# Substitutions in a nanobody directed at holo-[acyl-carrier-protein] synthase

A phenylalanine projects from a strand of the target, holo-[acyl-carrier-protein] synthase, and gives the site an aromatic centre, flanked by aliphatic and charged residues. The binder is a 122-residue nanobody. Every structure and every change in binding described here is computed, and none is measured.

The target sequence is: MIAGIGIDVAEIDRIKRAVEKTPSFINKVLTKGEQAQLATLKNQRYYEYIAGRFSLKEAYSKALGTGIGRHVSFLDVEIIDNELGQPVVVSHPFDGPAHASVSHTGQLVFTEVILEKGE

The starting nanobody is: DVQLVESGGGLVQPGGSLRLSCAASGFIFGIFAMGWFRQAPGKEREFIGAIAISVGQTFYAVSVKGRFTISRDNSKNTLYLQMNSLRPEDTAVYYCAAFRPIPGSSGATEYWGQGTLVTVSS

The predicted pose of the binder on its target:
Amino acid sequence: MIAGIGIDVAEIDRIKRAVEKTPSFINKVLTKGEQAQLATLKNQRYYEYIAGRFSLKEAYSKALGTGIGRHVSFLDVEIIDNELGQPVVVSHPFDGPAHASVSHTGQLVFTEVILEKGE
Amino acid sequence: DVQLVESGGGLVQPGGSLRLSCAASGFIFGIFAMGWFRQAPGKEREFIGAIAISVGQTFYAVSVKGRFTISRDNSKNTLYLQMNSLRPEDTAVYYCAAFRPIPGSSGATEYWGQGTLVTVSS
């Protein structure tokens, strides 16, 4: 049974500008585990990763119905790529399964989070 | 294998309104989002807004939020862009795009229309 769905779209260039303008942006948005994965990436993929995680966490908060900031912060959700490169929600506050999907183009990242009841 | 055809562009006065259409045809199964982009002469293509097909949620660039509205007619496979309070800086070629996931990849296949010109001028 689906408990919530959240969808988000982020412009990669806007995320790049945010990272460049705000030295602490990465520390505020990414967990240490996510930053470890980021450290292996360069150029376009570096910013795609950050935009993807930012957007996934926005989508997560929409699925939960709270929005980012009041009851869920960026660092409350950790999403790690598995061996197949698939995003896996490894830590999050909702009591149940969470499923994540990321797709990107040259300019955009599209994200979706599905929350399920009962596991 | 997806074809997108934009229409409805033209000349309009500042403060005016215009409605663009994007007719989608071909193999549209698996398209998860559609959107509008624009490109002014000498500038990079700018994201305007998008709609997520599965739930109908819309997203807008800051530059057009509150002035532009995206809607979709499911029965005709047609995406619309209602543009209100038009300004000279909205002058551009407007493109419709559709996105399909690439299996086994985080990338998406992009389908683009040929564009329709919007000129905002006295």
């Amino acid at each position: 049974m689906i408990a919530g769905i959240g969808i988000d779209v982020a412009e990669i260039d806007r995320i790049k500008r945010a990272v460049e303008k705000t030295p602490s942006f990465i520390n505020k948005v990414l967990t240490k585990g996510e930053q470890a994965q980021l450290a292996t990436l360069k150029n376009q993929r570096y910013y795609e990763y950050i935009a993807g995680r930012f957007s996934l966490k926005e989508a997560y908060s929409k699925a939960l119905g709270t929005g980012i900031g009041r009851h869920v912060s960026f660092l409350d959700v950790e999403i790690i790529d598995n061996e197949l490169g698939q995003p896996v929600v490894v830590s999050h506050p909702f009591d149940g399964p969470a499923h994540a999907s990321v797709s990107h183009t040259g300019q955009l990242v599209f994200t979706e989070v599905i929350l399920e009841k009962g596991e | 294998d997806v074809q997108l055809v934009e229409s409805g562009g033209g000349l309009v006065q500042p403060g005016g309104s215009l409605r663009l259409s994007c007719a989608a045809s071909g193999f549209i199964f698996g398209i998860f989002a559609m959107g509008w982009f624009r490109q002014a002469p000498g500038k990079e293509r700018e994201f305007i807004g998008a709609i997520a097909i599965s739930v109908g949620q819309t997203f807008y660039a800051v530059s057009v939020k509150g002035r532009f509205t995206i809607s979709r007619d499911n029965s005709k496979n047609t995406l619309y862009l209602q543009m209100n309070s038009l300004r000279p800086e909205d002058t551009a070629v407007y493109y419709c795009a559709a996105f399909r996931p690439i299996p086994g990849s985080s990338g998406a296949t992009e389908y683009w229309g040929q564009g329709t010109l919007v000129t905002v001028s006295s």

Residues are numbered sequentially along each chain, without an antibody numbering scheme. At the outset, the binder's CDR1 rests on target Phe110, CDR2 covers target Ile7 to Val9, and CDR3 runs along target His104 to Gly106, while the framework meets target Glu11, Gln107 and Leu108. Each design is made from, and compared with, the best so far, called the parent sequence.

(1) The first design has asparagine in place of binder Ser106, a CDR3 residue that pairs backbone to backbone with target His104 and also hydrogen-bonds to it through its side chain. Predicted affinity for the target is roughly maintained, and the parent sequence stands. Asparagine keeps only the backbone pairing, which suggests that the serine's side-chain bond is dispensable.

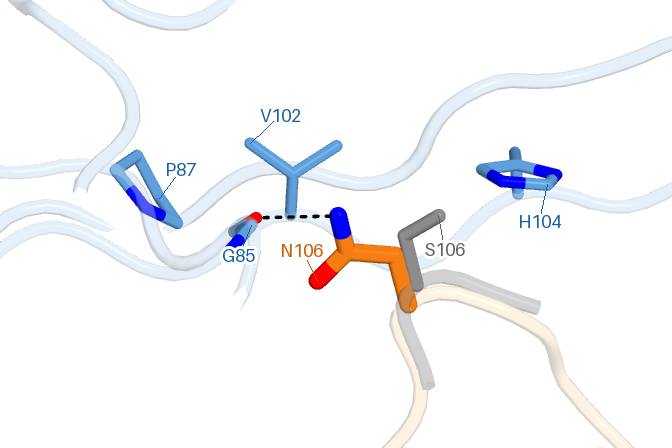
Asparagine (orange) in place of binder Ser106 (gray), with target Gly85, Pro87, Val102 and His104 in blue. The close-ups each come from a single predicted structure, whose polar contacts are dashed; the discussion ignores those that don't recur across predictions.

(2) Asparagine is put in place of binder Ala108, whose backbone also pairs with that of target His104. According to the model, the substitution likely diminishes binding greatly, and it is not kept. No reliable bound arrangement emerges, but so close an approach of the backbones may leave little room for more than a methyl group.

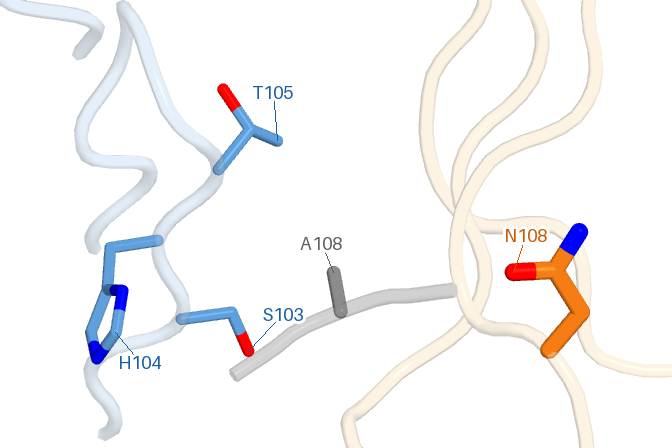
Asparagine in place of binder Ala108, laid onto the parent's pose beside target Ser103, His104 and Thr105.

(3) This design combines isoleucine in place of binder Phe99, which lies against target Thr105 and Phe110, with serine in place of binder Ala108, the backbone partner of target His104. In essence, the pair pushes predicted binding far downward and is dropped. The nanobody's placement becomes uncertain. Loss of the aromatic ring, the added hydroxyl, or both could be responsible.

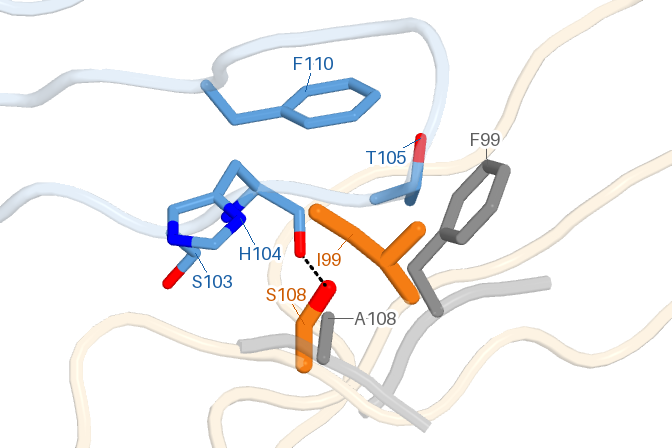
Isoleucine and serine in place of binder Phe99 and Ala108, with target Ser103, His104, Thr105 and Phe110.

(4) The binder receives valine in place of Ser54, leucine in place of Phe99 and glutamine in place of Ala108. The serine only grazes target Ile7, the phenylalanine covers target Thr105 and Phe110, and the alanine pairs with target His104. Once these substitutions are made, the binder is expected to grip far more loosely than the parent sequence, which is retained. The model offers no dependable complex, and the individual effects cannot be separated.

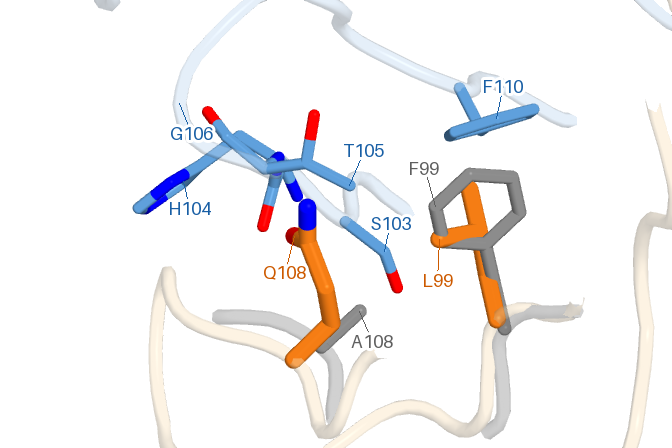
Glutamine and leucine in place of binder Ala108 and Phe99, laid onto the parent's pose near target His104, Thr105 and Phe110.

(5) Tyrosine stands in place of binder Phe32, which contacts target Ser103 and Phe110, and serine in place of binder Ala52, which sits on target Ile7. The computed verdict is strongly destabilizing for binding, and neither is adopted. The new contacts cannot be read with confidence. Each substitution adds a hydroxyl at a largely nonpolar contact, where shedding its water may be costly.

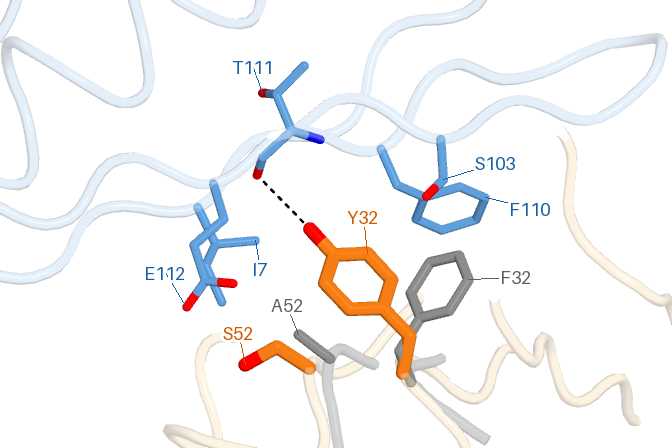
Tyrosine and serine in place of binder Phe32 and Ala52, with target Ile7, Ser103 and Phe110.

(6) Glutamine in place of binder Ala108, at the backbone pairing with target His104, is now examined alone. It makes predicted binding much weaker and is rejected. The bound geometry is again unresolved. This substitution would suffice to explain the fourth design, and it agrees with the second in suggesting a cramped position.

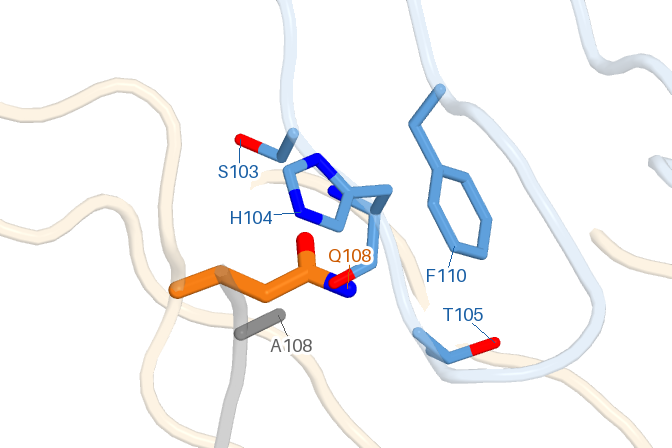
Glutamine in place of binder Ala108, with target Ser103, His104, Thr105 and Phe110.

(7) Asparagine in place of binder Ser106 returns, together with serine in place of binder Gly107. The original serine hydrogen-bonds to target His104, which the glycine merely brushes. Predicted affinity is improved, and this design becomes the parent sequence. Binder Asn106 retains the backbone pairing, bonds further to target His104 through its own backbone, and hydrogen-bonds to the backbone of target Gly85. Binder Ser107 still scarcely meets the target. Since asparagine alone is neutral, the serine appears to make the difference, perhaps by restricting a flexible loop and positioning its neighbour.

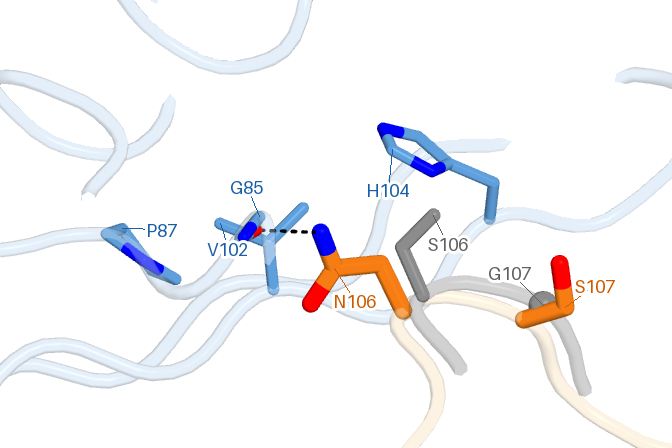
Asparagine and serine in place of binder Ser106 and Gly107, with target Gly85, Pro87, Val102 and His104.

(8) Histidine is put in place of binder Phe99, the CDR3 ring against target Thr105 and Phe110. From what the model says, this likely diminishes binding severely, so phenylalanine stays. No trustworthy pose is available, but a smaller, more polar ring is plausibly a poor partner for the target's phenylalanine.

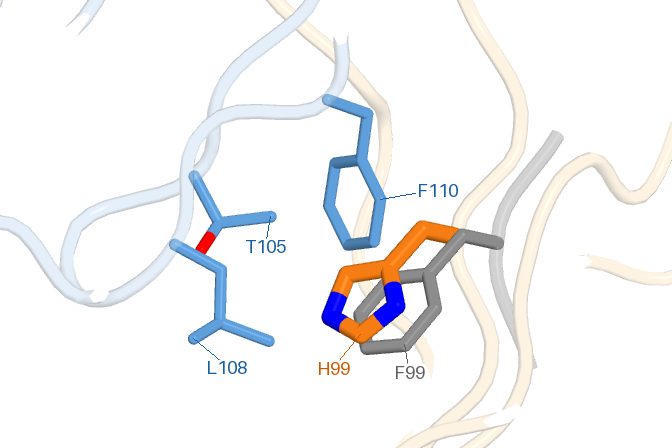
Histidine in place of binder Phe99, with target Thr105, Leu108 and Phe110.

(9) The binder takes tryptophan in place of Phe32, arginine in place of Ser54 and tyrosine in place of Phe59. The old residues respectively rest on target Ser103 and Phe110, skim target Ile7, and cover target Ile7, Asp8 and Val9. Overall, the combination pushes modelled binding downward and is set aside. Tryptophan now meets target Phe110 and Thr111, and arginine forms a salt bridge with target Glu112. Tyrosine hydrogen-bonds to the backbone of target Ile7 while staying on Asp8 and Val9. Elsewhere, binder Glu44 is no longer near the like charge of target Asp13, and binder Glu110 loses its bond to the backbone of target Gly106. The bulkier side chains may shift the whole nanobody, at a cost exceeding their local gains.

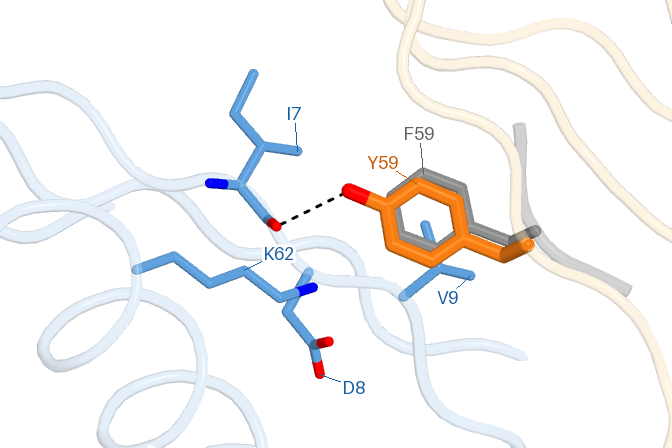
Tyrosine in place of binder Phe59, with target Ile7, Asp8, Val9 and Lys62.

(10) This design has lysine in place of binder Phe99 and serine in place of binder Glu110. Both old residues lean on target Thr105, the ring also meeting target Phe110 and the glutamate bonding to the backbone of target Gly106. With these substitutions, the binder is predicted to hold the target far more loosely than the parent sequence does, and both are discarded. The model settles on no convincing complex. Burying a charge and removing a hydrogen bond are both possible causes.

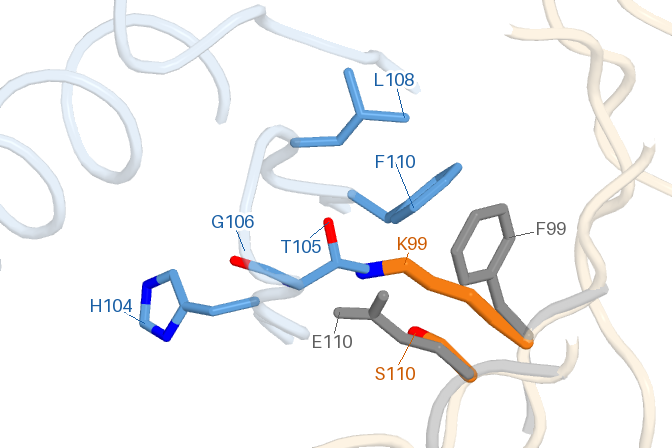
Lysine and serine in place of binder Phe99 and Glu110, laid onto the parent's pose near target Thr105, Gly106 and Phe110.

(11) Glutamate is put in place of binder Gln57, a CDR2 residue in marginal contact with target Ile7 and Lys62. The predicted verdict is stabilizing for binding, and the substitution enters the parent sequence. Glutamate lies against target Lys62 and forms a salt bridge with it. Because the side chain hardly changes in size, the complementary charge is the likely source of the gain.

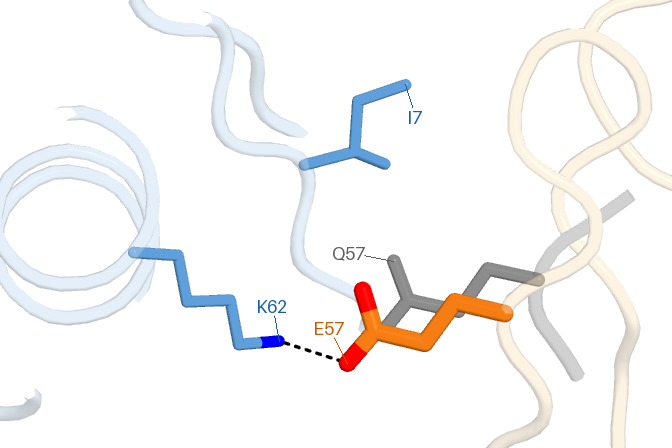
Glutamate in place of binder Gln57, with target Ile7 and Lys62.

(12) Aspartate stands in place of binder Glu110, which in the current parent rests against target Thr105. The substitution makes computed binding much weaker and is not carried forward. Aspartate has no persistent contact with the target. With the charge unchanged, the extra reach of glutamate seems to be what matters.

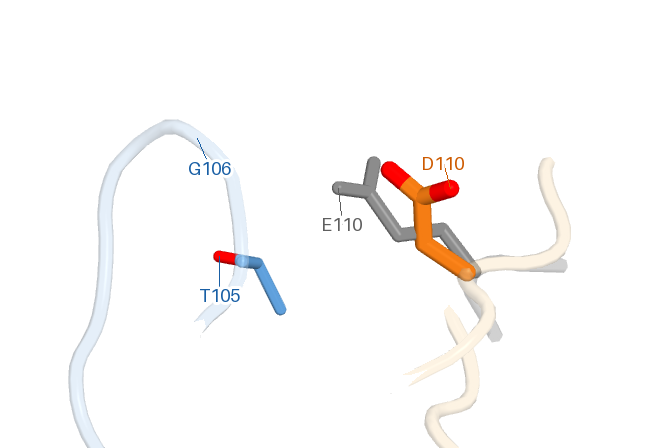
Aspartate in place of binder Glu110, with target Thr105 and Gly106.

(13) The binder receives valine in place of Phe32, alanine in place of Glu57 and leucine in place of Glu110. In the parent, the first contacts target Ile7 and Phe110, the second bridges to target Lys62, and the third meets target Thr105. Predicted affinity is greatly worsened, and the parent sequence stands. Valine keeps only target Phe110, alanine loses the salt bridge, and leucine remains on target Thr105. Binder Phe99 and Pro101 gain contact with target Ser103, while binder Phe37 and Arg45 lose target Gln107. This suggests a displaced interface, for which no single substitution can be blamed.

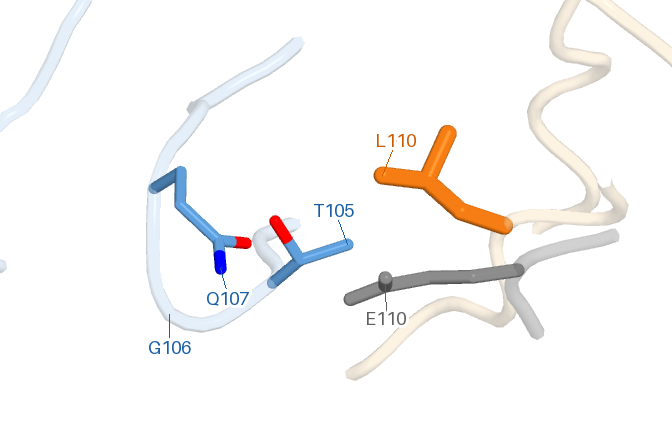
Leucine in place of binder Glu110, with target Thr105, Gly106 and Gln107.

(14) Arginine is put in place of binder Glu57, the partner of target Lys62, and methionine in place of binder Phe99, now against target Thr105, Leu108 and Phe110. The model indicates that the pair likely diminishes binding sharply, and it is not kept. The bound orientation is uncertain. Repulsion from the lysine and loss of the flat ring could each contribute.

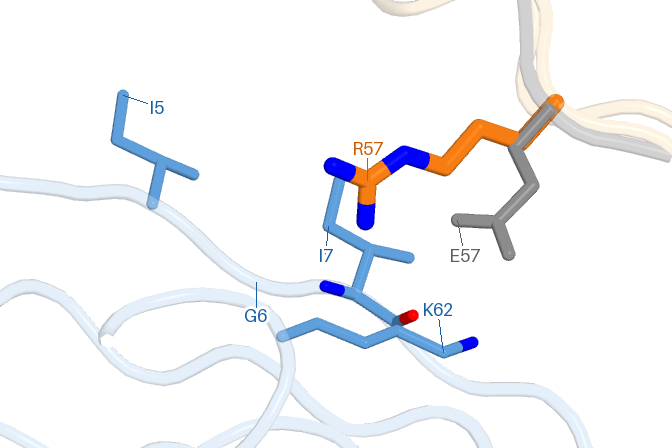
Arginine in place of binder Glu57, laid onto the parent's pose near target Ile7 and Lys62.

(15) This design has tyrosine in place of binder Asn106, which in the current parent bonds to target His104 through its backbone. Put simply, the substitution pushes predicted binding downward, and asparagine is retained. Tyrosine preserves that bonding, lies against target His104 and Arg45, and hydrogen-bonds to the arginine. These added contacts do not explain the decline.

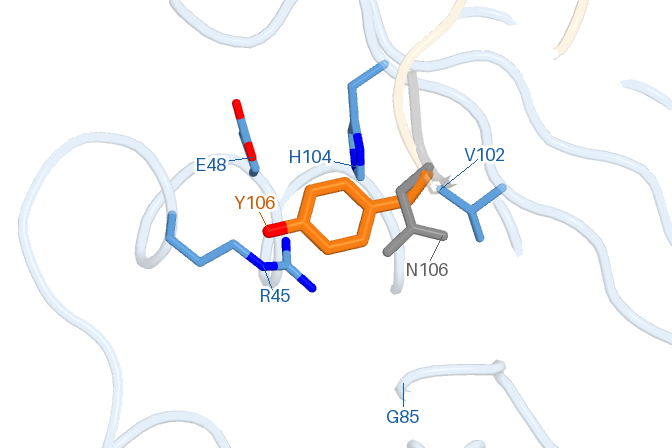
Tyrosine in place of binder Asn106, with target Arg45, Glu48 and His104.

(16) Tyrosine is put in place of binder Phe99, which contacts target Thr105, Leu108 and Phe110. Once this is done, the binder is expected to grip about as tightly as the parent sequence, which remains unchanged. Tyrosine stays on target Thr105 and Phe110, though not Leu108. The contrast with histidine suggests that the six-membered aromatic ring matters and that a hydroxyl on it is tolerated.

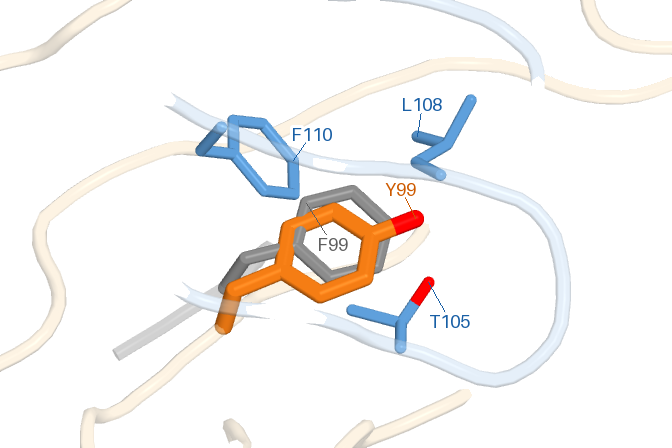
Tyrosine in place of binder Phe99, with target Thr105, Leu108 and Phe110.

(17) Threonine stands in place of binder Asn106 and tyrosine in place of binder Ala108, both backbone partners of target His104. The modelled verdict is heavily destabilizing for binding, and the design is dropped. No credible complex is obtained. Crowding at binder position 108 would fit the earlier designs, although a contribution from threonine cannot be excluded.

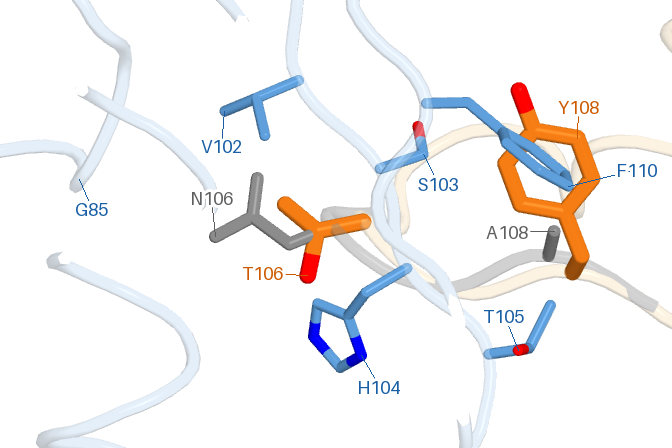
Tyrosine and threonine in place of binder Ala108 and Asn106, with target Ser103, His104, Thr105 and Phe110.

(18) The binder takes tyrosine in place of Phe99, arginine in place of Ser107 and tyrosine in place of Thr109. The phenylalanine covers target Thr105, Leu108 and Phe110, the serine grazes target Ser103 and His104, and the threonine has no lasting target contact. Together the substitutions make predicted binding stronger, and all are kept. Binder Arg107 forms a salt bridge with target Glu48 and bonds to the backbone of target Thr105, despite the nearby positive charge of target Arg45. Binder Asn106 now also presses against target His104. Binder Tyr99, neutral alone, sits on target Thr105 and Phe110, while binder Tyr109 finds no steady partner. Arginine is therefore a plausible contributor, but no design isolates it.

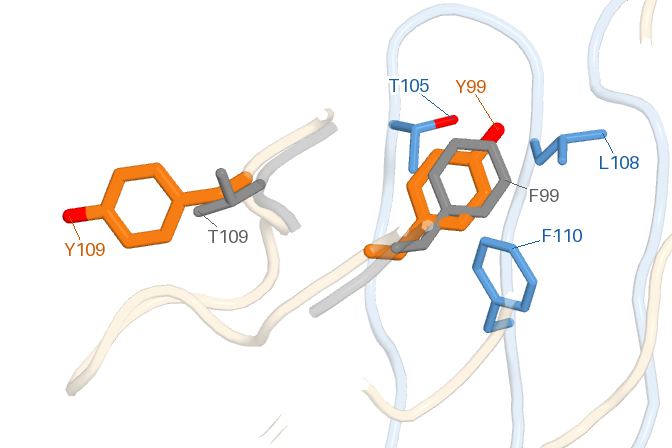
Tyrosines in place of binder Phe99 and Thr109, with target Thr105, Leu108 and Phe110.

This last design is the best overall, with a confidently modelled interface and predicted binding far better than that of the starting nanobody. It carries Glu57, Tyr99, Asn106, Arg107 and Tyr109.

Its sequence is: DVQLVESGGGLVQPGGSLRLSCAASGFIFGIFAMGWFRQAPGKEREFIGAIAISVGETFYAVSVKGRFTISRDNSKNTLYLQMNSLRPEDTAVYYCAAYRPIPGSNRAYEYWGQGTLVTVSS

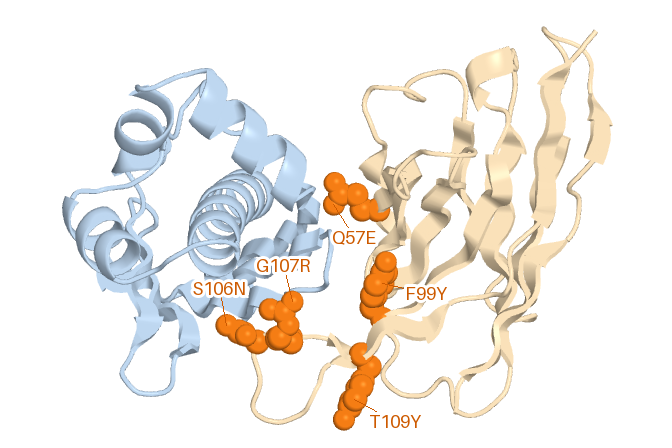
The whole final complex, with the target in pale blue, the binder in pale orange and the side chains that differ from the start as orange spheres.

The predictions favor a binder that covers the target's nonpolar strand residues and complements the charges beside them. Binder Phe32, Ala33 and either phenylalanine or tyrosine at 99 surround target Phe110. Binder Ala52, Val55 and Phe59 cover target Ile7, and framework Phe37 and Phe47 cover target Leu108, although none of these five is tested alone. A negative charge at binder position 57 suits target Lys62, and, less certainly, arginine at 107 suits target Glu48. In CDR3, the favored arrangement keeps Asn106 and a small Ala108 paired with the backbone of target His104, and a full-length Glu110 reaching target Thr105.

The predictions argue most directly against enlarging binder Ala108, shortening binder Glu110, or placing histidine at 99 or tyrosine at 106. Nonaromatic residues at 99 and replacements of binder Phe32 also fare poorly, though they appear only in combination. Additional contacts do not by themselves assure better predicted binding, and the favored designs add theirs while preserving the aromatic packing and the backbone pairing.